# Mutating a minibinder against a bacterial amino acid racemase

The starting design is a 68-residue minibinder, built from a series of strands followed by a single helix. It has no well-defined resting place on its target, a bacterial amino acid racemase, so none of its residues can be assigned a reliable contact. All structures and binding outcomes here are computed rather than measured.

Target sequence: MPVSAASSTNCKQRKRGSAVRRFGLIGGLSWHSTVGYYTTLNQRVNERYGDNTNPPLRLVSLNQKQIHDLQRADDWDAIADILIEAARELQALGVEGMALCANTPHKVFEPLSRAVACPIIHIADAIGAPLAQAGLHKVGLLGTRFTMSQDFIKGRLLAQHQLQTLVPDAHEQQEMQERIYNELVVGAFNASTRAFCLEMIDSLAKQGAEAVILGCTELPLLLQGVSSPIPLVDSLQCHCEAIARYIMQEAD

Starting binder sequence: MRLVLRDSKYPRVTREIYRTGDPLYARVVFRTPRGVLPLYGPGPDADERTRRRAERWRDRIARRLARR

Co-folded model of the target and the binder:
């Protein structure tokens, strides 16, 4: 008759196989970007562990119309309340960290971060840390007019990562905004819009930008295969890399 | 994603290139003792001019990482 082996578990031997963090996503803003986060995080974790391994995700998917209506009303206190409620729901589910799956809601990052105990991975830190590690000091930013004009991304890149952020002028920002909302968000990737974006990238490079941050999820799709004078940085991909490393507790 | 290239042209800098689901778009990761820099850009199936321009800035980034 076989004798059962001692069932003692060596925590060090099993720590890596069970040392993943449950992670919260605040999404729906838009659902298109949220699909990108979900896809990328699953791919990155599966790439590391194989065998259909998935990250332990929890998602609160918000109503974009409700947030957009409040944004048009400039009611950022109401937006913060909605995001805080979502963050507290995720905290009650036992997440060990969370992230906002869009740029704009980072405007209320500070009250959100104060409302929960676990870390919220800020997209500007996820972008800025690796760029600063590469020794870059000046970068361009393309995105919605709100993203390019407001300080919640640019100011954090400067304050936390010593990265100066260059943006197009106000006229060019308005043109970018119109092309994003009229063309890119409905899946129209016109050659004239691609050419306009490349002109902005070239202008930013001439001003000393060493890379350009693509601050909306449609810009990488528009710019697939283009010849750029400087590196293009996909903000969603940087954010997901930081999130995936946090989930997997990677030391490097 | 699938690793398609790993090299170390410069000391202490490892470059990895991953094929994504998009044949015209790749993930390029630079690993150093101080950290990891993930970038995106043209994939292996992009046209030759686009690939050569991307390789020039990838090489520039690798050189700067090696100096630091």
């Amino acid at each position: 008759m076989p004798v059962s082996a001692a069932s003692s578990t060596n925590c060090k031997q099993r720590k890596r196989g069970s040392a993943v963090r449950r992670f919260g996503l605040i999404g729906g803003l838009s659902w298109h970007s949220t699909v990108g986060y979900y896809t990328t995080l699953n791919q990155r974790v599966n790439e590391r562990y194989g065998d259909n391994t998935n990250p332990p995700l929890r998602l609160v998917s918000l109503n974009q119309k409700q947030i957009h209506d409040l944004q048009r009303a400039d009611d950022w206190d109401a937006i913060a309340d909605i995001l805080i409620e979502a963050a507290r729901e995720l905290q009650a589910l036992g997440v060990e960290g969370m992230a906002l799956c869009a740029n704009t809601p980072h405007k209320v990052f500070e009250p959100l971060s104060r409302a929960v105990a676990c870390p919220i991975i800020h997209i500007a830190d996820a972008i800025g840390a690796p760029l600063a590690q590469a020794g870059l000091h000046k970068v361009g930013l393309l995105g919605t007019r709100f993203t390019m004009s407001q300080d919640f991304i640019k100011g954090r890149l400067l304050a936390q990562h010593q990265l100066q952020t260059l943006v197009p002028d106000a006229h060019e920002q308005q043109e970018m905004q119109e092309r994003i909302y009229n063309e890119l968000v409905v899946g129209a990737f016109n050659a004239s819009t691609r050419a306009f974006c490349l002109e902005m990238i070239d202008s930013l490079a001439k001003q000393g930008a060493e890379a350009v941050i693509l601050g909306c999820t449609e810009l990488p799709l528009l710019l697939q295969g283009v010849s750029s004078p400087i590196p293009l940085v996909d903000s969603l991909q940087c954010h997901c890399e930081a999130i995936a490393r946090y989930i997997m507790q990677e030391a490097d | 994603m699938r690793l398609v290239l790993r090299d170390s042209k410069y000391p202490r800098v490892t470059r990895e290139i991953y094929r994504t689901g998009d044949p015209l778009y790749a993930r390029v990761v630079f690993r150093t003792p101080r950290g990891v820099l993930p970038l995106y850009g043209p994939g292996p199936d992009a046209d030759e001019r686009t690939r050569r321009r991307a390789e020039r800035w990838r090489d520039r980034i690798a050189r700067r990482l090696a100096r630091r």

Each variant is made from the current lead, meaning the best design so far, and is compared with it. Every mutation is in the binder.

## Arg53 to Phe and Trp57 to Ile

Both positions lie in the binder's helix, with no established partners on the target. The predicted outcome for engagement of the target is a loss, and the starting design remains the current lead.

The variant has no reliable placement either, so contacts cannot explain the result. It trades a charge for an aromatic ring and shrinks a large hydrophobic side chain, and either change could be responsible.

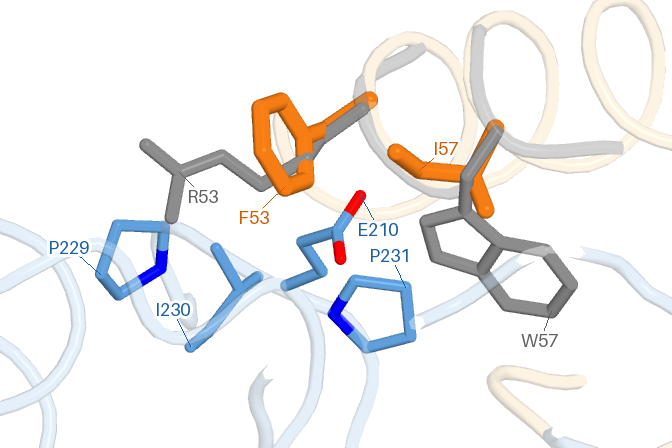
Arg53 to Phe and Trp57 to Ile near target Pro229, Ile230 and Pro231, with the old binder laid onto the new pose, old side chains in gray, new ones in orange and target residues in blue. Dashes in these pictures mark polar contacts in a single prediction; the description keeps to bonds found in a majority of the models.

## Leu37 to Ala

Leu37 sits in the fourth strand, its contacts unknown. With the current lead as reference, predicted affinity decreases, and leucine stays.

The placement is still uncertain. Alanine removes most of a hydrophobic side chain, which may cost packing within the binder or against the target.

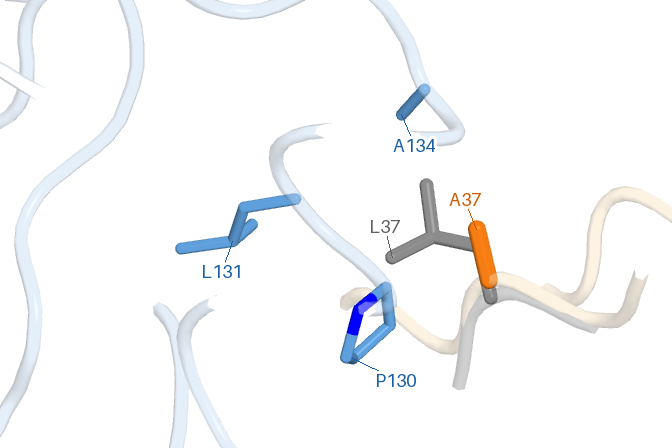
Leu37 to Ala, shown with target Pro130, Leu131 and Ala134.

## Arg53 to Thr

Helix residue Arg53, which has no assigned partner, becomes small and neutral. Bearing this mutation, the binder is expected to bind with about the same strength, and the current lead is unchanged.

No definite interface emerges, but the result suggests that this design does not depend on a long, charged side chain here.

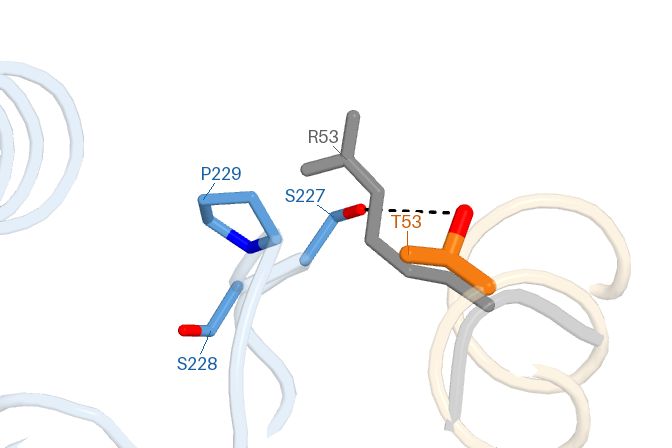
Arg53 to Thr, shown with target Ser227, Ser228 and Pro229.

## Leu37 to Val and Arg53 to Gln

This variant shortens strand residue Leu37 and neutralizes helix residue Arg53, neither of which has known contacts. The outcome is no real change in computed binding, and the pair is not adopted.

The binder's position remains unresolved. Valine may preserve hydrophobic bulk that alanine lacks, although the accompanying mutation prevents a clean comparison.

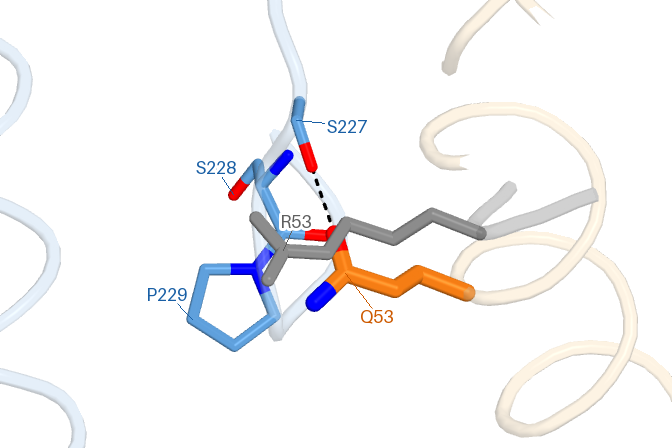
Arg53 to Gln, shown with target Ser227, Ser228 and Pro229.

## Ile61 to Val and Leu65 to Ala

Two hydrophobic residues late in the helix, both without defined partners, become smaller. The prediction is that this weakens binding, so both originals stay.

There is no dependable interface to inspect. Lost nonpolar surface is a plausible cause, but it cannot be traced to one position.

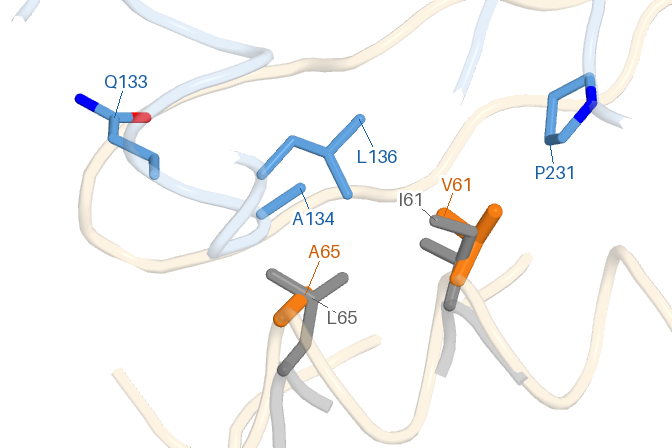
Ile61 to Val and Leu65 to Ala, shown with target Gln133, Ala134, Leu136 and Pro231.

## Arg34 to Gly and Gly41 to Val

Arg34 lies in a loop and Gly41 in the fourth strand, and what they touch is unknown. The modelled effect on engagement is a loss, and the variant is set aside.

Its placement is unclear. Introducing glycine loosens a backbone while replacing it restricts one, so either mutation might disturb the local shape.

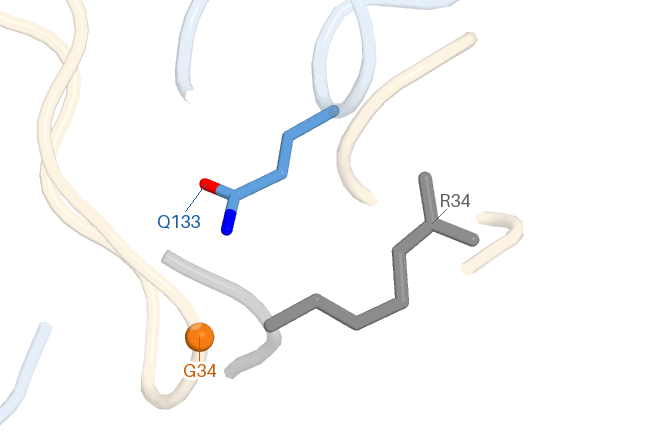
Arg34 to Gly, shown with target Gln133.

## Leu24 to Phe

Loop residue Leu24, with no established contact, becomes aromatic. Predicted affinity is roughly maintained, and the current lead stands.

The binder still finds no clear site. Both side chains are hydrophobic, which may be why the exchange is tolerated.

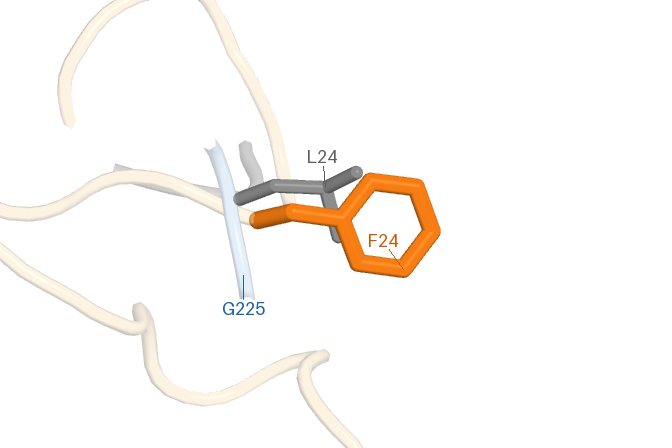
Leu24 to Phe, shown with target Gly225.

## Met1 to Val and Tyr40 to Lys

Met1 begins the chain and Tyr40 belongs to the fourth strand, neither with a known partner. With these mutations, the binder is predicted to bind less strongly, and neither is kept.

The variant's contacts are uncertain too. Replacing an aromatic ring with a flexible, charged chain is the larger chemical change, but its effect is not isolated.

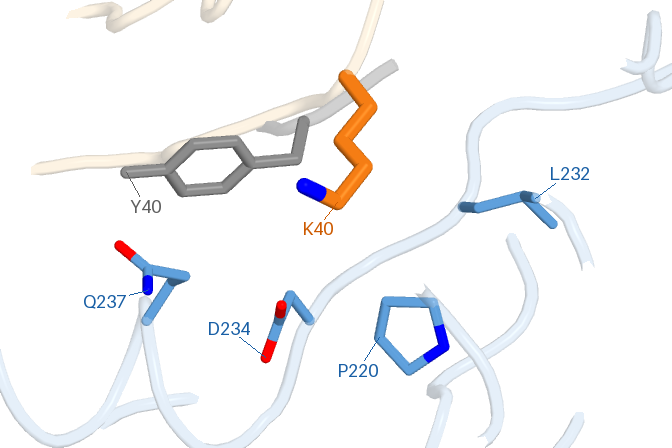
Tyr40 to Lys, shown with target Pro220, Leu232, Asp234 and Gln237.

## Leu24 to Ile and Arg27 to Tyr

Loop residue Leu24 and third-strand residue Arg27 have no defined contacts. The outcome is essentially no change in predicted binding, so the current lead is retained.

No settled arrangement appears. The charge at position 27 seems dispensable, unless the two mutations offset each other.

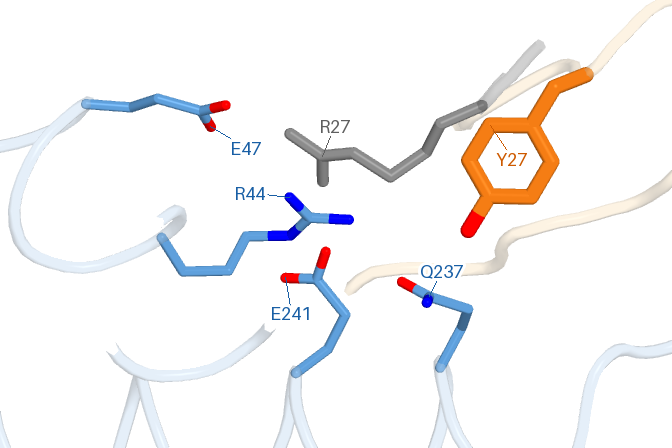
Arg27 to Tyr, shown with target Arg44, Glu47, Gln237 and Glu241.

## Pro38 to Trp and Leu39 to Trp

These neighbors in the fourth strand, their partners undetermined, both receive the largest side chain. Binding is expected to weaken, and the pair is dropped.

Without a trustworthy placement, the reason is speculative. The rings may be hard to accommodate, or the strand may need proline's backbone constraint.

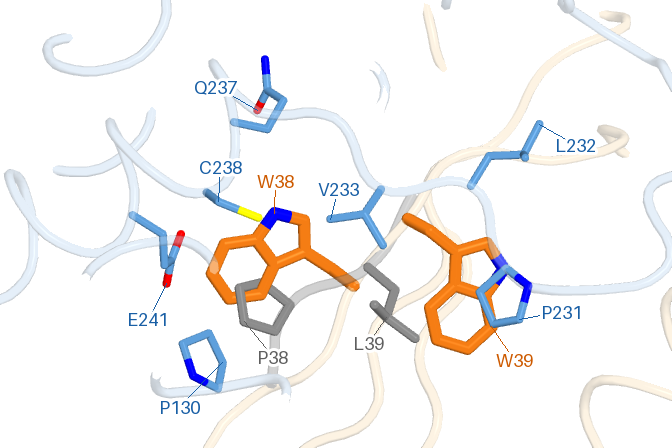
Pro38 to Trp and Leu39 to Trp, shown with target Pro130, Pro231, Val233, Gln237, Cys238 and Glu241.

## Leu37 to Phe

Strand residue Leu37, still without assigned contacts, is enlarged. The computed outcome for engagement is a loss, and leucine is again retained.

The interface remains undefined. Since alanine and phenylalanine both fare worse, while valine is tolerated in a pair, this position appears to prefer a medium-sized aliphatic side chain.

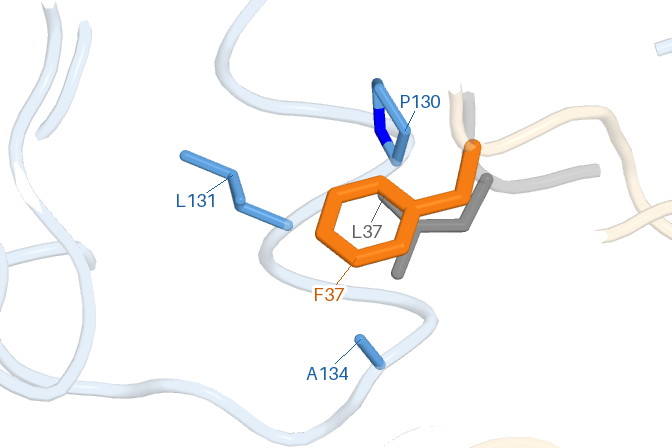
Leu37 to Phe, shown with target Pro130, Leu131 and Ala134.

## Arg31 to Gln and Trp57 to His

Arg31 is in the third strand and Trp57 in the helix, neither with reliable contacts. Relative to the current lead, modelled affinity decreases, and the variant is discarded.

Contacts offer no explanation. Both variants that replace Trp57 fare worse, hinting that its large ring is useful, but each carries a second mutation.

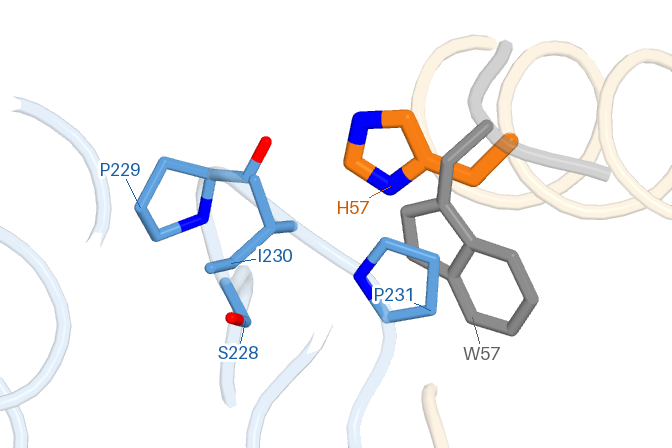
Trp57 to His, shown with target Ser228, Pro229, Ile230 and Pro231.

## Gly35 to Val and Val36 to Ser

These adjacent residues open the fourth strand and have no established partners. Bearing both mutations, the binder is predicted to bind far more strongly, and this variant becomes the current lead.

It takes up a well-defined position. Binder Val35 rests against Ala129, Pro130 and Gln133 of a target helix, while binder Ser36 lies against target Glu241 and hydrogen-bonds to target Arg245. Valine plausibly adds packing surface and stiffens the strand, and serine's hydroxyl seems suited to its charged neighbors. The credit belongs to the pair.

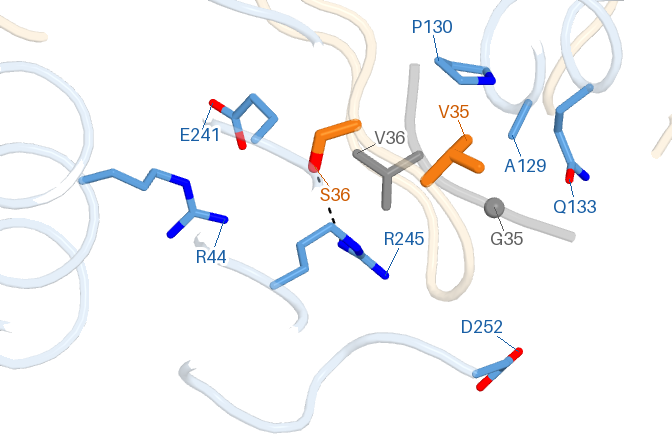
Gly35 to Val and Val36 to Ser, shown with target Ala129, Pro130, Gln133, Glu241 and Arg245.

## Val35 to Leu

Val35, in the fourth strand, touches target Ala129, Pro130 and Gln133. The outcome of lengthening it is a large loss of predicted binding, so valine stays.

Leucine meets target Pro130 and Gln133 but no longer Ala129. Elsewhere, binder Tyr18 loses its hydrogen bond to target Glu47, and binder Glu16 no longer sits near that like charge. These distant changes suggest that leucine fits poorly where the compact valine sat and shifts the binder.

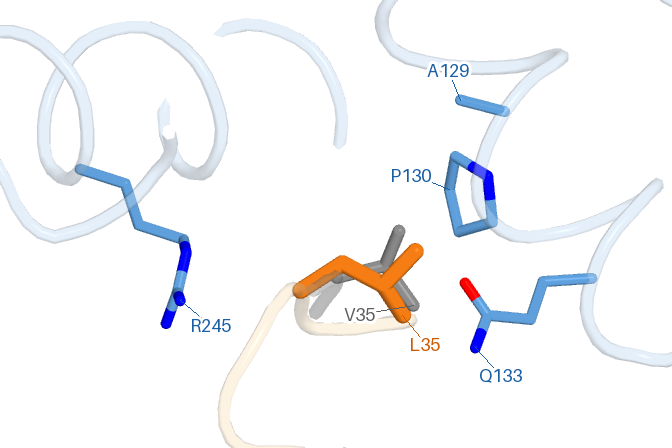
Val35 to Leu, shown with target Ala129, Pro130, Gln133 and Arg245.

## Arg27 to Leu

Arg27, in the third strand, lies against target Gln237 and hydrogen-bonds to it. The prediction is that leucine strengthens binding, and the mutation joins the current lead.

Leu27 keeps the packing without the hydrogen bond, and binder Tyr18 shifts its packing from target Glu47 to target Arg44. The hydrogen bond is apparently dispensable. Removing a positive charge in the vicinity of target Arg44 may help, although the earlier pair containing tyrosine here brought no gain in a design lacking a settled position.

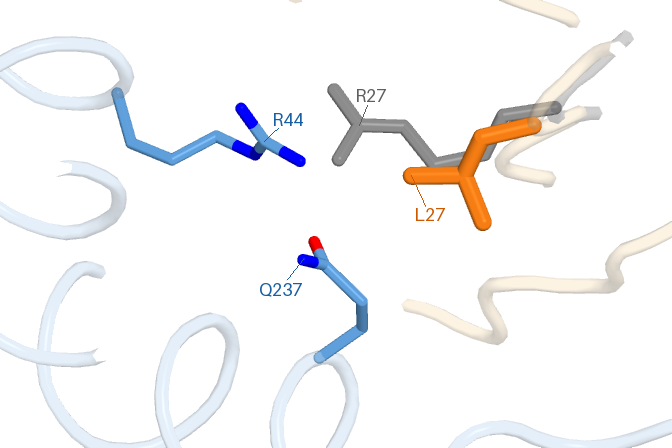
Arg27 to Leu, shown with target Arg44 and Gln237.

## Tyr25 to Arg and Arg58 to Phe

Loop residue Tyr25 contacts target Pro220, Leu223 and Gln224, whereas helix residue Arg58 makes no lasting contact. The predicted outcome for engagement is an improvement, and both mutations are carried forward.

Arg25 still lies against target Pro220 and Gln224, gives up Leu223, and hydrogen-bonds to the Pro220 backbone. Phe58 has no consistent target partner. Binder Asp22 gains a hydrogen bond to the backbone of target Gly225, binder Leu24 settles against that glycine, and binder Tyr40 reaches target Leu214. In exchange, binder Leu39 and Thr50 lose packing against target Pro231 and Ser227 respectively, and binder Arg53 loses its hydrogen bond to that serine's backbone.

Arginine may anchor the loop by reaching a backbone carbonyl, but an indirect contribution from Phe58 cannot be excluded.

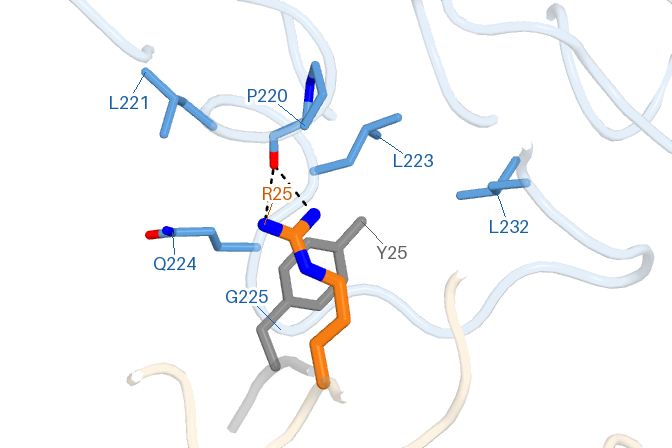
Tyr25 to Arg, shown with target Pro220, Leu223, Gln224 and Gly225.

## Gly41 to Phe

Gly41, in the fourth strand, has no persistent contact with the target. Predicted affinity decreases against the current lead, and glycine is kept.

The new ring finds no steady target partner, and although binder Phe58 now touches target Pro231, the contacts do not explain the loss. The earlier pair containing valine here also fared worse, so the fold may need glycine's small size or flexibility.

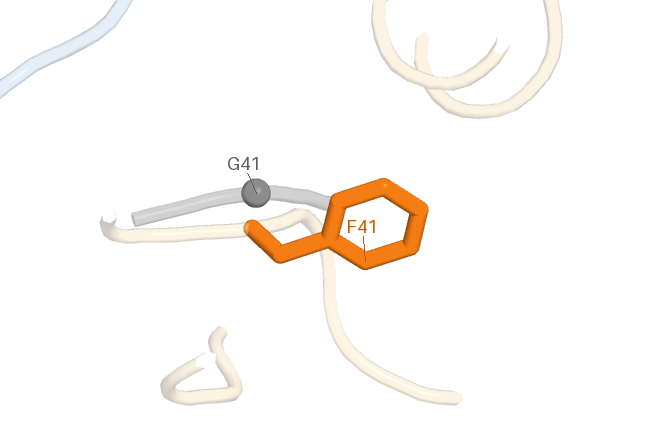
Gly41 to Phe, with no target residue near enough to be drawn.

## Val35 to Ala and Arg68 to Met

Strand residue Val35 rests on target Ala129, Pro130 and Gln133, and the terminal Arg68 touches that glutamine and hydrogen-bonds to its backbone. With both replaced, the binder is expected to bind less strongly, and the current lead stands.

Ala35 reaches only target Pro130, while Met68 touches target Gln133 without the hydrogen bond. Binder Arg34 and Thr50 lose hydrogen bonds to target Arg245 and Ser227 respectively, though binder Trp57 gains one to the backbone of target Pro229. Thinner packing and lost polar contacts could both contribute.

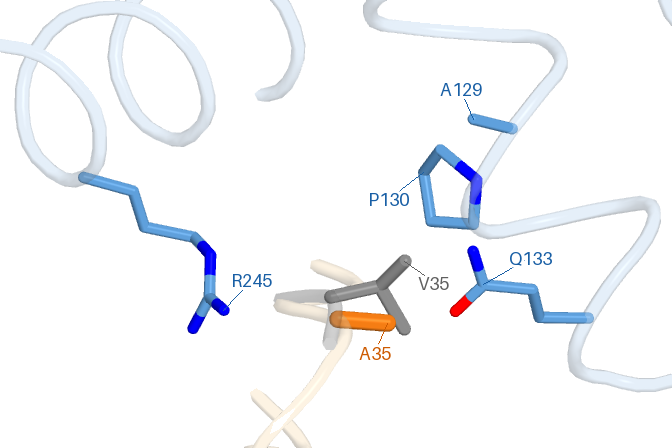
Val35 to Ala, shown with target Ala129, Pro130, Gln133 and Arg245.

## The final design and what the target asks of a binder

The best design overall carries Tyr25 to Arg, Arg27 to Leu, Gly35 to Val, Val36 to Ser and Arg58 to Phe. Its predicted binding is far better than that of the start, and its interface is modelled with confidence.

Final binder sequence: MRLVLRDSKYPRVTREIYRTGDPLRALVVFRTPRVSLPLYGPGPDADERTRRRAERWFDRIARRLARR

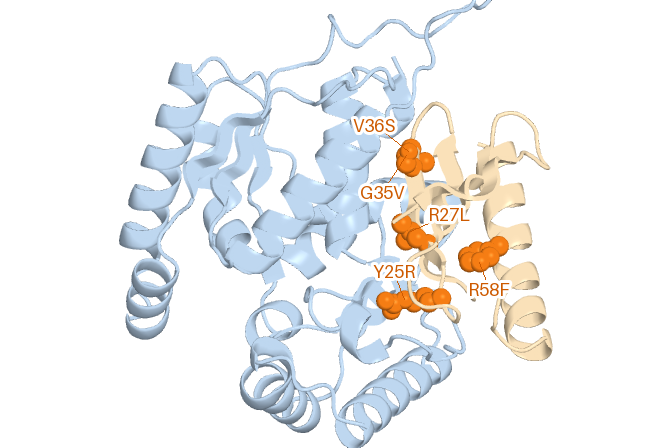
The whole final complex, with the target in pale blue, the binder in pale orange and side chains that differ from the start as orange spheres.

The predictions favor an interface centered on the binder's fourth strand. They pair a compact, branched valine at position 35, against target Ala129, Pro130 and Gln133, with a small, polar serine at 36, beside target Glu241 and Arg245. A medium aliphatic residue at 37 covers target Pro130 and Leu131, and binder Pro38 meets target Gln237, Cys238 and Glu241. Binder Tyr40 packs against target Leu214 and Pro220, pairs its backbone with target Leu232 and hydrogen-bonds to target Asp234.

Around this strand, the favored design places leucine at 27 against target Gln237 and a long hydrogen-bond donor at 25 by target Pro220. The broad ring of binder Trp57 covers target Pro229 to Pro231, while binder Arg64, Leu65 and Arg68 hold the target stretch from Gln133 to Gly135. Binder Arg6 and Arg31 form salt bridges with target Glu47 and Glu241 respectively, and the binder backbone from 32 to 34 hydrogen-bonds to target Arg245. Most of these contacts are not tested individually.

The predictions disfavor leucine at binder position 35 most sharply, and also alanine or phenylalanine at 37 and phenylalanine at 41. With less certainty, because the mutations come in pairs, they argue against shrinking Val35 or the helix's hydrophobic residues, crowding positions 38 and 39 with tryptophan, and replacing Tyr40 with lysine.